# Reshaping a minibinder against Gar1

The target is the H/ACA RNA-protein complex protein Gar1 from Ignisphaera aggregans.

Target sequence: MRTFSSLGPVEIVTKSKLILVKLDSSRNIPEIGSIVTDANGNYIGKIMDIIGPIDRAYAVIKPRSYAMLSSIKTSTVLFYRPRIQQKYCTSRGKRK

Starting binder sequence: ESLAERLRREYSSRAKFERDGIELTLEGLVLRDRPGYVEVEFHFRADRPDGREDVLVHKQVRKGAPPPSAARIAEIALEVLAAQ

The two are predicted to dock like this:
């Protein structure tokens, strides 16, 4: 079971069906490509961009499917997990 | 030519993008070549009738897939700014 970090509450879902979460001004910016879940661990989508003024950036999340958007409300709190480098796992597999 | 070198040329070739009264001007572009992807930072200036602000777009462009166009990237940024 992987650990996850709080990303923040959904601010808006755009016309083109992207989910925006305003990032805290904390120093931990999530890695692009990170998997995003809800509080129950359900897969929501992946972070595709970080956009905005330096002190007021948004994480832009591409949803897994458009059908999932019907369960996403303003203020729904989302979470993310760091991506595990596939290269590291692949290198260990090749050593056999 | 590396992907990073190609992207620097292609992403810097158009400096202005506009939609719905918001104009983005590209003022800086930083690329870092990484295993498996190129890390890209677009530094835009966003101009609106009521003001101006600096906008950062941070992306990872995977080496094994077609890269997004600068126009597509700017379009998403303009949509995010308009939603504010």
């Amino acid at each position: 079971m992987r650990t996850f970090s709080s990303l923040g509450p959904v601010e808006i879902v755009t016309k083109s069906k992207l989910i925006l979460v305003k990032l805290d001004s904390s120093r931990n910016i999530p890695e692009i490509g990170s998997i995003v879940t809800d509080a129950n661990g359900n897969y929501i989508g992946k972070i595709m961009d970080i956009i905005g003024p330096i002190d007021r950036a948004y994480a832009v999340i591409k949803p897994r499917s458009y059908a999932m958007l019907s369960s996403i409300k303003t203020s729904t709190v989302l979470f993310y997990r760091p991506r595990i480098q596939q290269k590291y796992c692949t290198s260990r597999g090749k050593r056999k | 030519e590396s992907l990073a070198e190609r992207l620097r040329r292609e992403y810097s070739s158009r400096a202005k993008f506009e939609r719905d009264g918001i104009e983005l001007t590209l003022e800086g572009l930083v690329l870092r070549d990484r295993p498996g992807y190129v890390e890209v930072e677009f530094h835009f200036r966003a101009d609106r009738p009521d003001g101006r602000e600096d906008v950062l777009v941070h992306k990872q462009v995977r080496k094994g897939a077609p890269p997004p166009s600068a126009a597509r990237i700017a379009e998403i940024a303009l949509e995010v700014l308009a939603a504010q």

Every structure and binding outcome here is computed rather than measured.

## Step 1: Q to R at position 60, R to L at 62, A to Y at 83

These binder replacements rank better than the start and form the new parent sequence. Like the glutamine before it, R60 rests against target I32, but it adds a hydrogen bond to that residue's backbone and a salt bridge to target E31, despite the like charge of target R83 nearby. On the binder's second helix, Y83 extends alanine's contact with target I12 to L20, plausibly covering more hydrophobic surface. Position 62 has no steady contact either way.

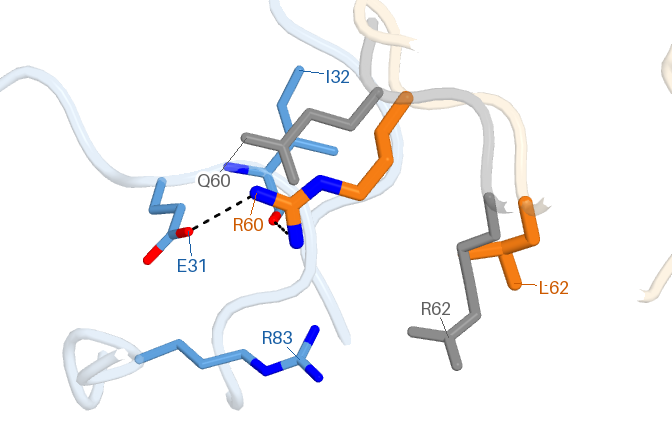
Q to R at position 60 and R to L at 62 are shown with target E31, I32 and R83, with old side chains gray, new ones orange and target residues blue. Each close-up shows one of several predicted models, with close polar atoms joined by dashes; the text goes by what most predictions agree on, which may be fewer bonds.

## Step 2: R to Y at position 19, E to W at 53

The pair ranks far worse and is dropped. No reliable bound arrangement emerges, so only the old contacts offer clues. Binder E53 lies against target P53 and forms a salt bridge with target R56, which tryptophan cannot do. That loss may outweigh any relief from removing binder R19's positive charge near target K15.

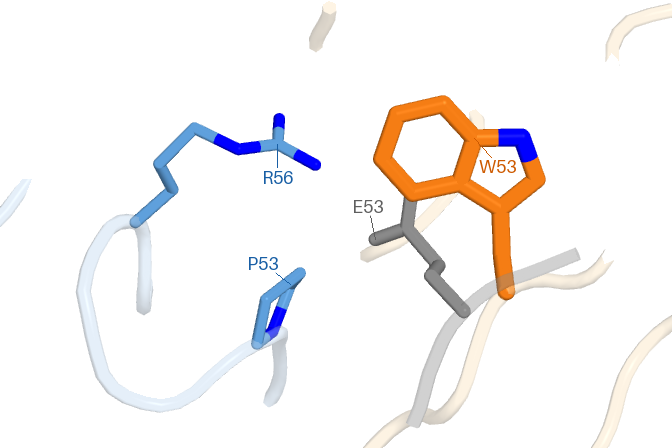
E to W at position 53 is shown with target P53 and R56, the variant laid onto the earlier pose.

## Step 3: R to V at position 19, L to F at 56, Y to W at 83

Predicted binding falls sharply, and the parent sequence stays. The complex is too uncertain to read. A bulkier ring at binder position 83 might fit poorly against target I12 and L20, but the other replacements could also be responsible. Binder L56 bonds to target G52 through its backbone, which phenylalanine could in principle still do.

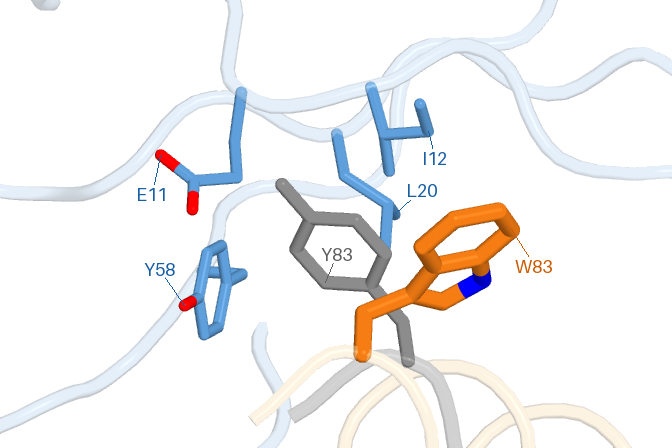
Y to W at position 83 is shown with target E11, I12, L20 and Y58.

## Step 4: L to W at position 56, V to N at 61

This variant ranks worse and is set aside. On the binder's fourth strand, W56 keeps the backbone hydrogen bond to target G52 and adds packing against I54, while position 61 has no lasting contact before or after. These contacts do not explain the decline.

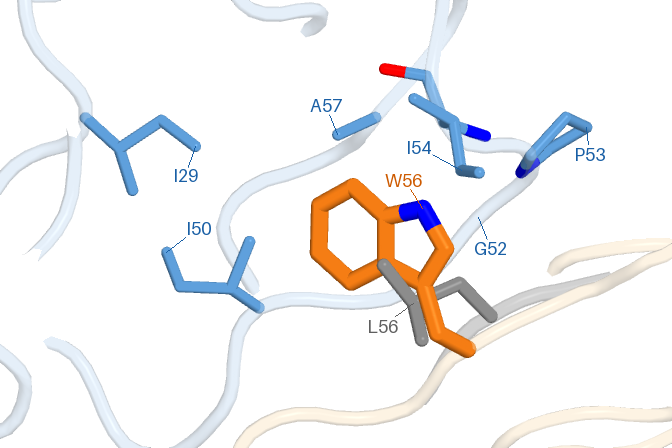
L to W at position 56 is shown with target I29, I50, G52, P53, I54 and A57.

## Step 5: L to S at position 56, K to E at 59, I to L at 76

The combination is predicted to impair binding greatly and is discarded. It yields no dependable pose. In the parent sequence, K59 forms a salt bridge with target D49, so glutamate could turn attraction into repulsion. The step also shrinks the side chain whose residue pairs with target G52 and reshapes the one touching target L18, leaving the cause unsettled.

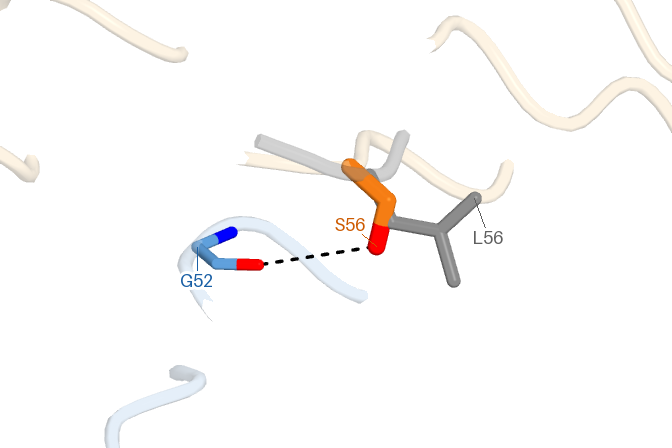
L to S at position 56 is shown with target G52.

## Step 6: E to A at position 39, V to Q at 55, L to W at 56

Together these rank better, and all are carried forward. Binder W56 now lies across target I51, G52 and P53, and the backbone bond to G52 passes to binder V57. Q55 only grazes target P53, where valine packed against G52, and position 39 has no steady contact. Binder H58 leaves target I32 and hydrogen-bonds to D49, while binder E53 loses its salt bridge.

The strand appears to have slid along the target. Since W56 also appears in step 4, its value probably depends on the accompanying replacements and the resulting alignment.

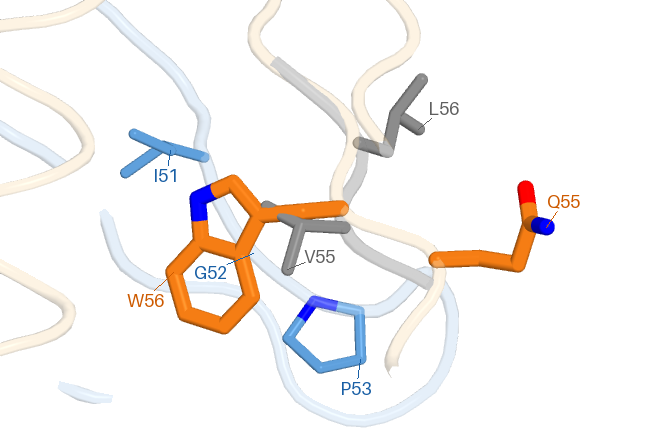
L to W at position 56 and V to Q at 55 are shown with target I51, G52 and P53, the old binder laid onto the new pose.

## Step 7: D to Q at position 54, A to R at 70

Predicted binding improves, making this the parent sequence. Binder Q54 packs against target P53, where aspartate made no steady contact, and binder Y83 gains a hydrogen bond to target E11. A longer, neutral side chain may sit more comfortably beside proline. Position 70 makes no lasting target contact, though an indirect contribution is possible.

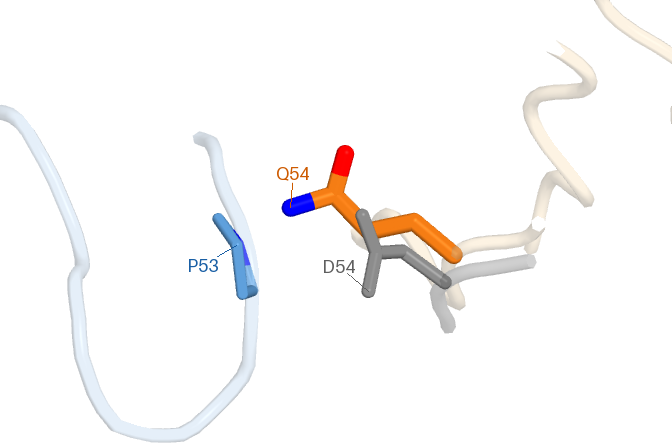
D to Q at position 54 is shown with target P53.

## Step 8: F to Y at position 44, V to N at 61, L to A at 81

The new variant ranks better and becomes the parent sequence. Binder N61 touches target I32 just as valine now does, and positions 44 and 81 have no steady target contact.

The differences arise elsewhere. Binder Q55 gains a backbone hydrogen bond with target I54, and Y83 settles against target T14 and L20. The step 7 gains disappear, as does binder I76's packing on target L18. Longer strand pairing may explain the improvement, but no single replacement can be credited.

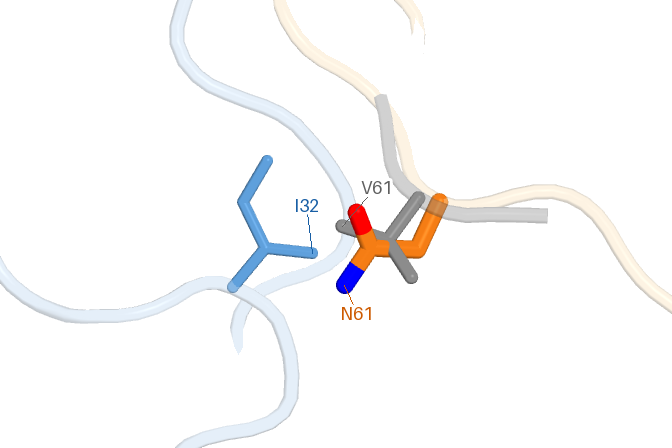
V to N at position 61 is shown with target I32.

## Step 9: K to V at position 59, A to V at 77, V to I at 80

This set ranks far worse and is not kept. The replaced residues retain their contacts: binder position 59 pairs with target I50, 77 brushes I51, and 80 packs against L20, I51 and Y58. However, binder W56 loses target I51, and R60 loses its packing on M48 and D49. Extra bulk on the helix may displace the strand, with new contacts from binder R34 and Y37 to target E31 failing to compensate.

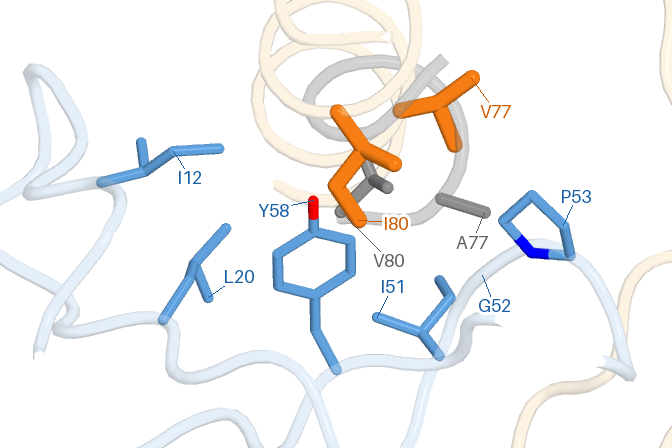
V to I at position 80 and A to V at 77 are shown with target I12, L20, I51, G52, P53 and Y58, the old binder laid onto the new pose.

## Step 10: H to Y at position 43, D to E at 47, I to L at 76

A large drop in predicted binding leaves the parent sequence in place. Binder Y43 just reaches target I54, position 47 remains without steady contact, and L76 loses isoleucine's light touch on target L18, M48 and I51. Binder E79 gives up hydrogen bonds to target T14 and S16, W56 leaves I51, and Y83 picks up L18 and D49. This suggests a shifted helix, though which replacement moves it is unclear.

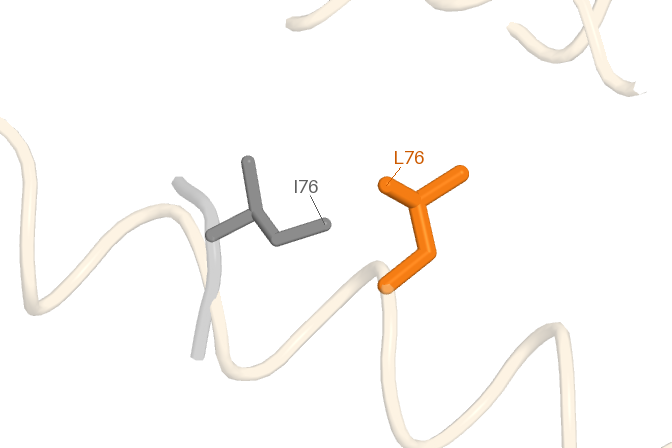
I to L at position 76 is shown with the old binder laid onto the new pose and no target residue near enough to draw.

## Step 11: H to Y at position 58, R to E at 60, V to L at 80

The result ranks far worse and is rejected. No trustworthy complex is predicted. In the parent sequence, H58 hydrogen-bonds to target D49 and R60 forms a salt bridge with it, so glutamate at 60 would likely be repelled. Leucine may also crowd the space that binder V80 fills against target L20, I51 and Y58.

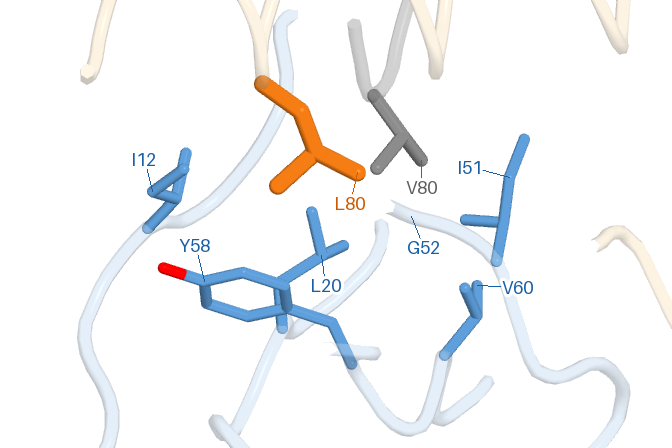
V to L at position 80 is shown with target I12, L20, I51, G52, Y58 and V60.

## Step 12: Q to A at position 55, K to F at 59, Y to L at 83

These replacements are predicted to weaken binding severely, and none is retained. The binder's placement becomes uncertain. Its Q55 and K59 pair with and pack against target I54 and I50, and alanine's weaker preference for strands might loosen that pairing. Leucine at 83 also removes the ring covering target I12, T14 and L20.

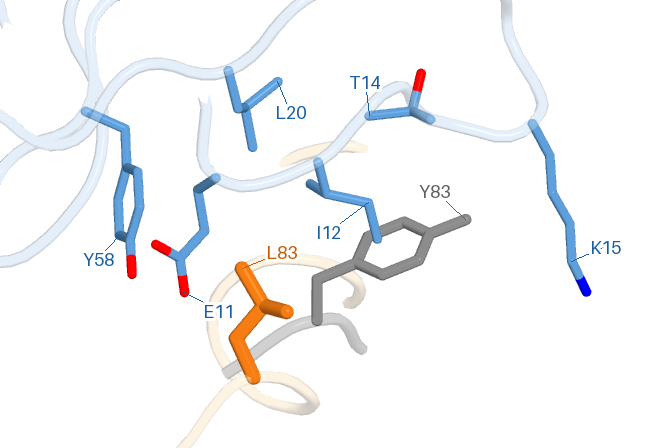
Y to L at position 83 is shown with target E11, I12, T14, K15, L20 and Y58.

## Step 13: E to A at position 79, V to H at 80, Y to R at 83

The variant ranks far worse, so the parent sequence stands. Binder A79 cannot make glutamate's hydrogen bonds to target T14 and S16. H80 hydrogen-bonds to target Y58 but abandons L20 and I51, while R83 leaves tyrosine's patch and only skims target E11. Polar side chains seem a poor match for this largely hydrophobic surface.

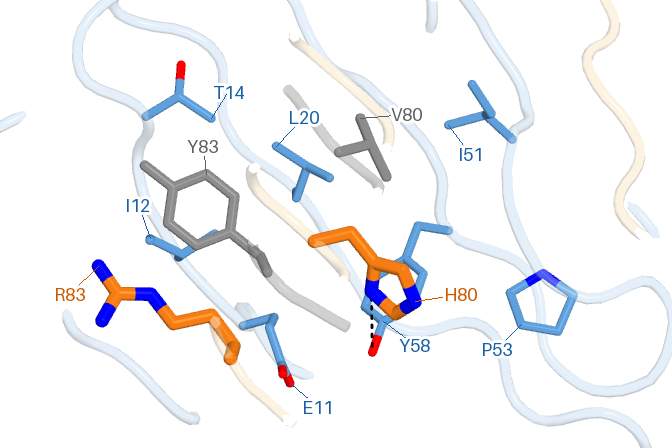
V to H at position 80 and Y to R at 83 are shown with target E11, I12, T14, L20, I51, P53 and Y58.

## Step 14: N to K at position 61, I to R at 76, E to N at 79

Predicted binding is about unchanged, and the parent sequence is kept. Binder K61 adds a hydrogen bond to the backbone of target I32. R76 packs against target L18, D49 and I51 and takes over the D49 salt bridge from binder R60, while N79 loses the bonds to T14 and S16. Gains and losses may cancel, suggesting that E79 is replaceable when other contacts compensate.

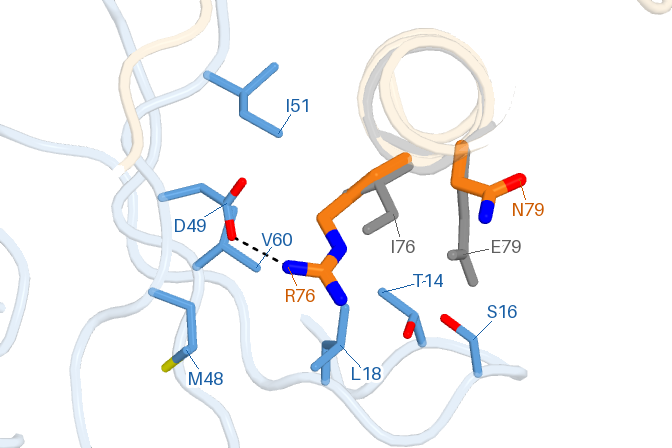
I to R at position 76 and E to N at 79 are shown with target T14, S16, L18, M48, D49, I51 and V60.

## Step 15: V to E at position 30, I to L at 76, Y to F at 83

This combination ranks about level with the parent sequence and is not adopted. Binder position 30 has no steady target contact. L76 packs against target D49 and I51, perhaps offsetting F83, which keeps I12 but loses T14 and L20. Leucine at 76 is therefore unlikely to explain steps 5 and 10 alone.

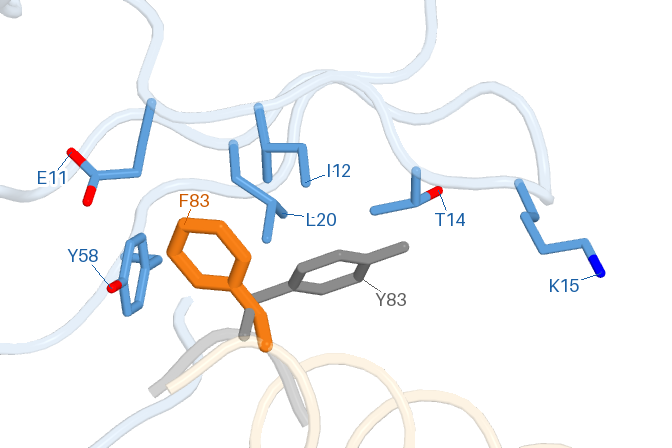
Y to F at position 83 is shown with target E11, I12, T14, K15, L20 and Y58.

## Step 16: R to K at position 60, E to A at 79, Y to F at 83

Here the design ranks far worse and is dropped. Binder K60 preserves the salt bridge to target D49 but loses M48. A79 forfeits the bonds to target T14 and S16, F83 touches E11 and I12, and V80 comes away from L20 and I51. Binder E75 and I76 gain contacts, apparently too little to compensate. Since F83 is tolerated in step 15, suspicion falls on the other replacements or the combination.

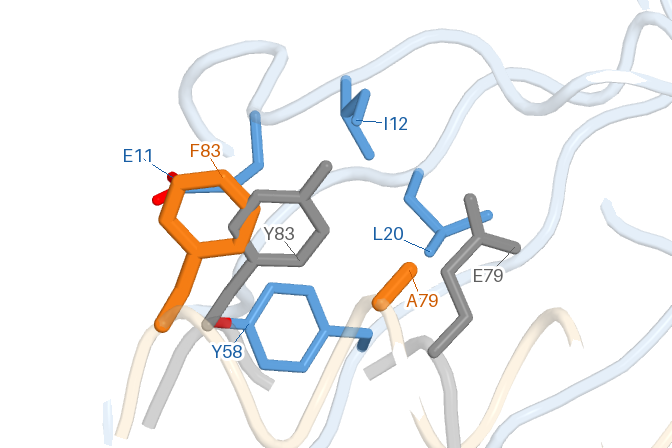
Y to F at position 83 and E to A at 79 are shown with target E11, I12, L20 and Y58, the old binder laid onto the new pose.

## What the predictions favor

The best design is that of step 8, which also carries the replacements of steps 1, 6 and 7. It ranks far better than the start and has a confidently predicted interface.

Final sequence: ESLAERLRREYSSRAKFERDGIELTLEGLVLRDRPGYVAVEFHYRADRPDGREQQWVHKRNLKGAPPPSRARIAEIALEVAAYQ

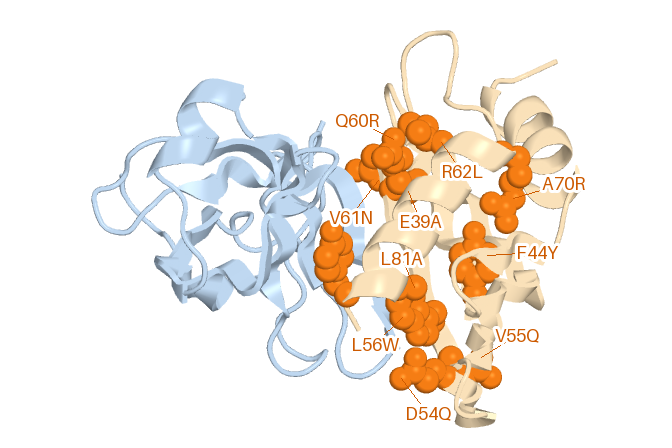
The final complex is shown with the target pale blue, the binder pale orange and side chains that differ from the start as orange spheres.

The predictions favor a binder strand whose backbone at positions 55, 57 and 59 pairs with target I54, G52 and I50. In this alignment, a broad ring at 56 covers target I51 to P53, while a hydrogen-bonding side chain at 58 and a positive one at 60 meet target D49.

On the helix, they favor a compact hydrophobic residue at 80 against target L20, I51 and Y58, and tyrosine at 83 over I12, T14 and L20, with phenylalanine sometimes tolerated. Glutamate at 79 suits target T14 and S16, although a basic residue at 76 may help offset its loss.

They disfavor combinations that bring negative charge toward target D49, enlarge binder position 80 or make it polar, strip position 79 to alanine, or remove the ring at 83. Because every step changes several residues, these preferences remain inferences.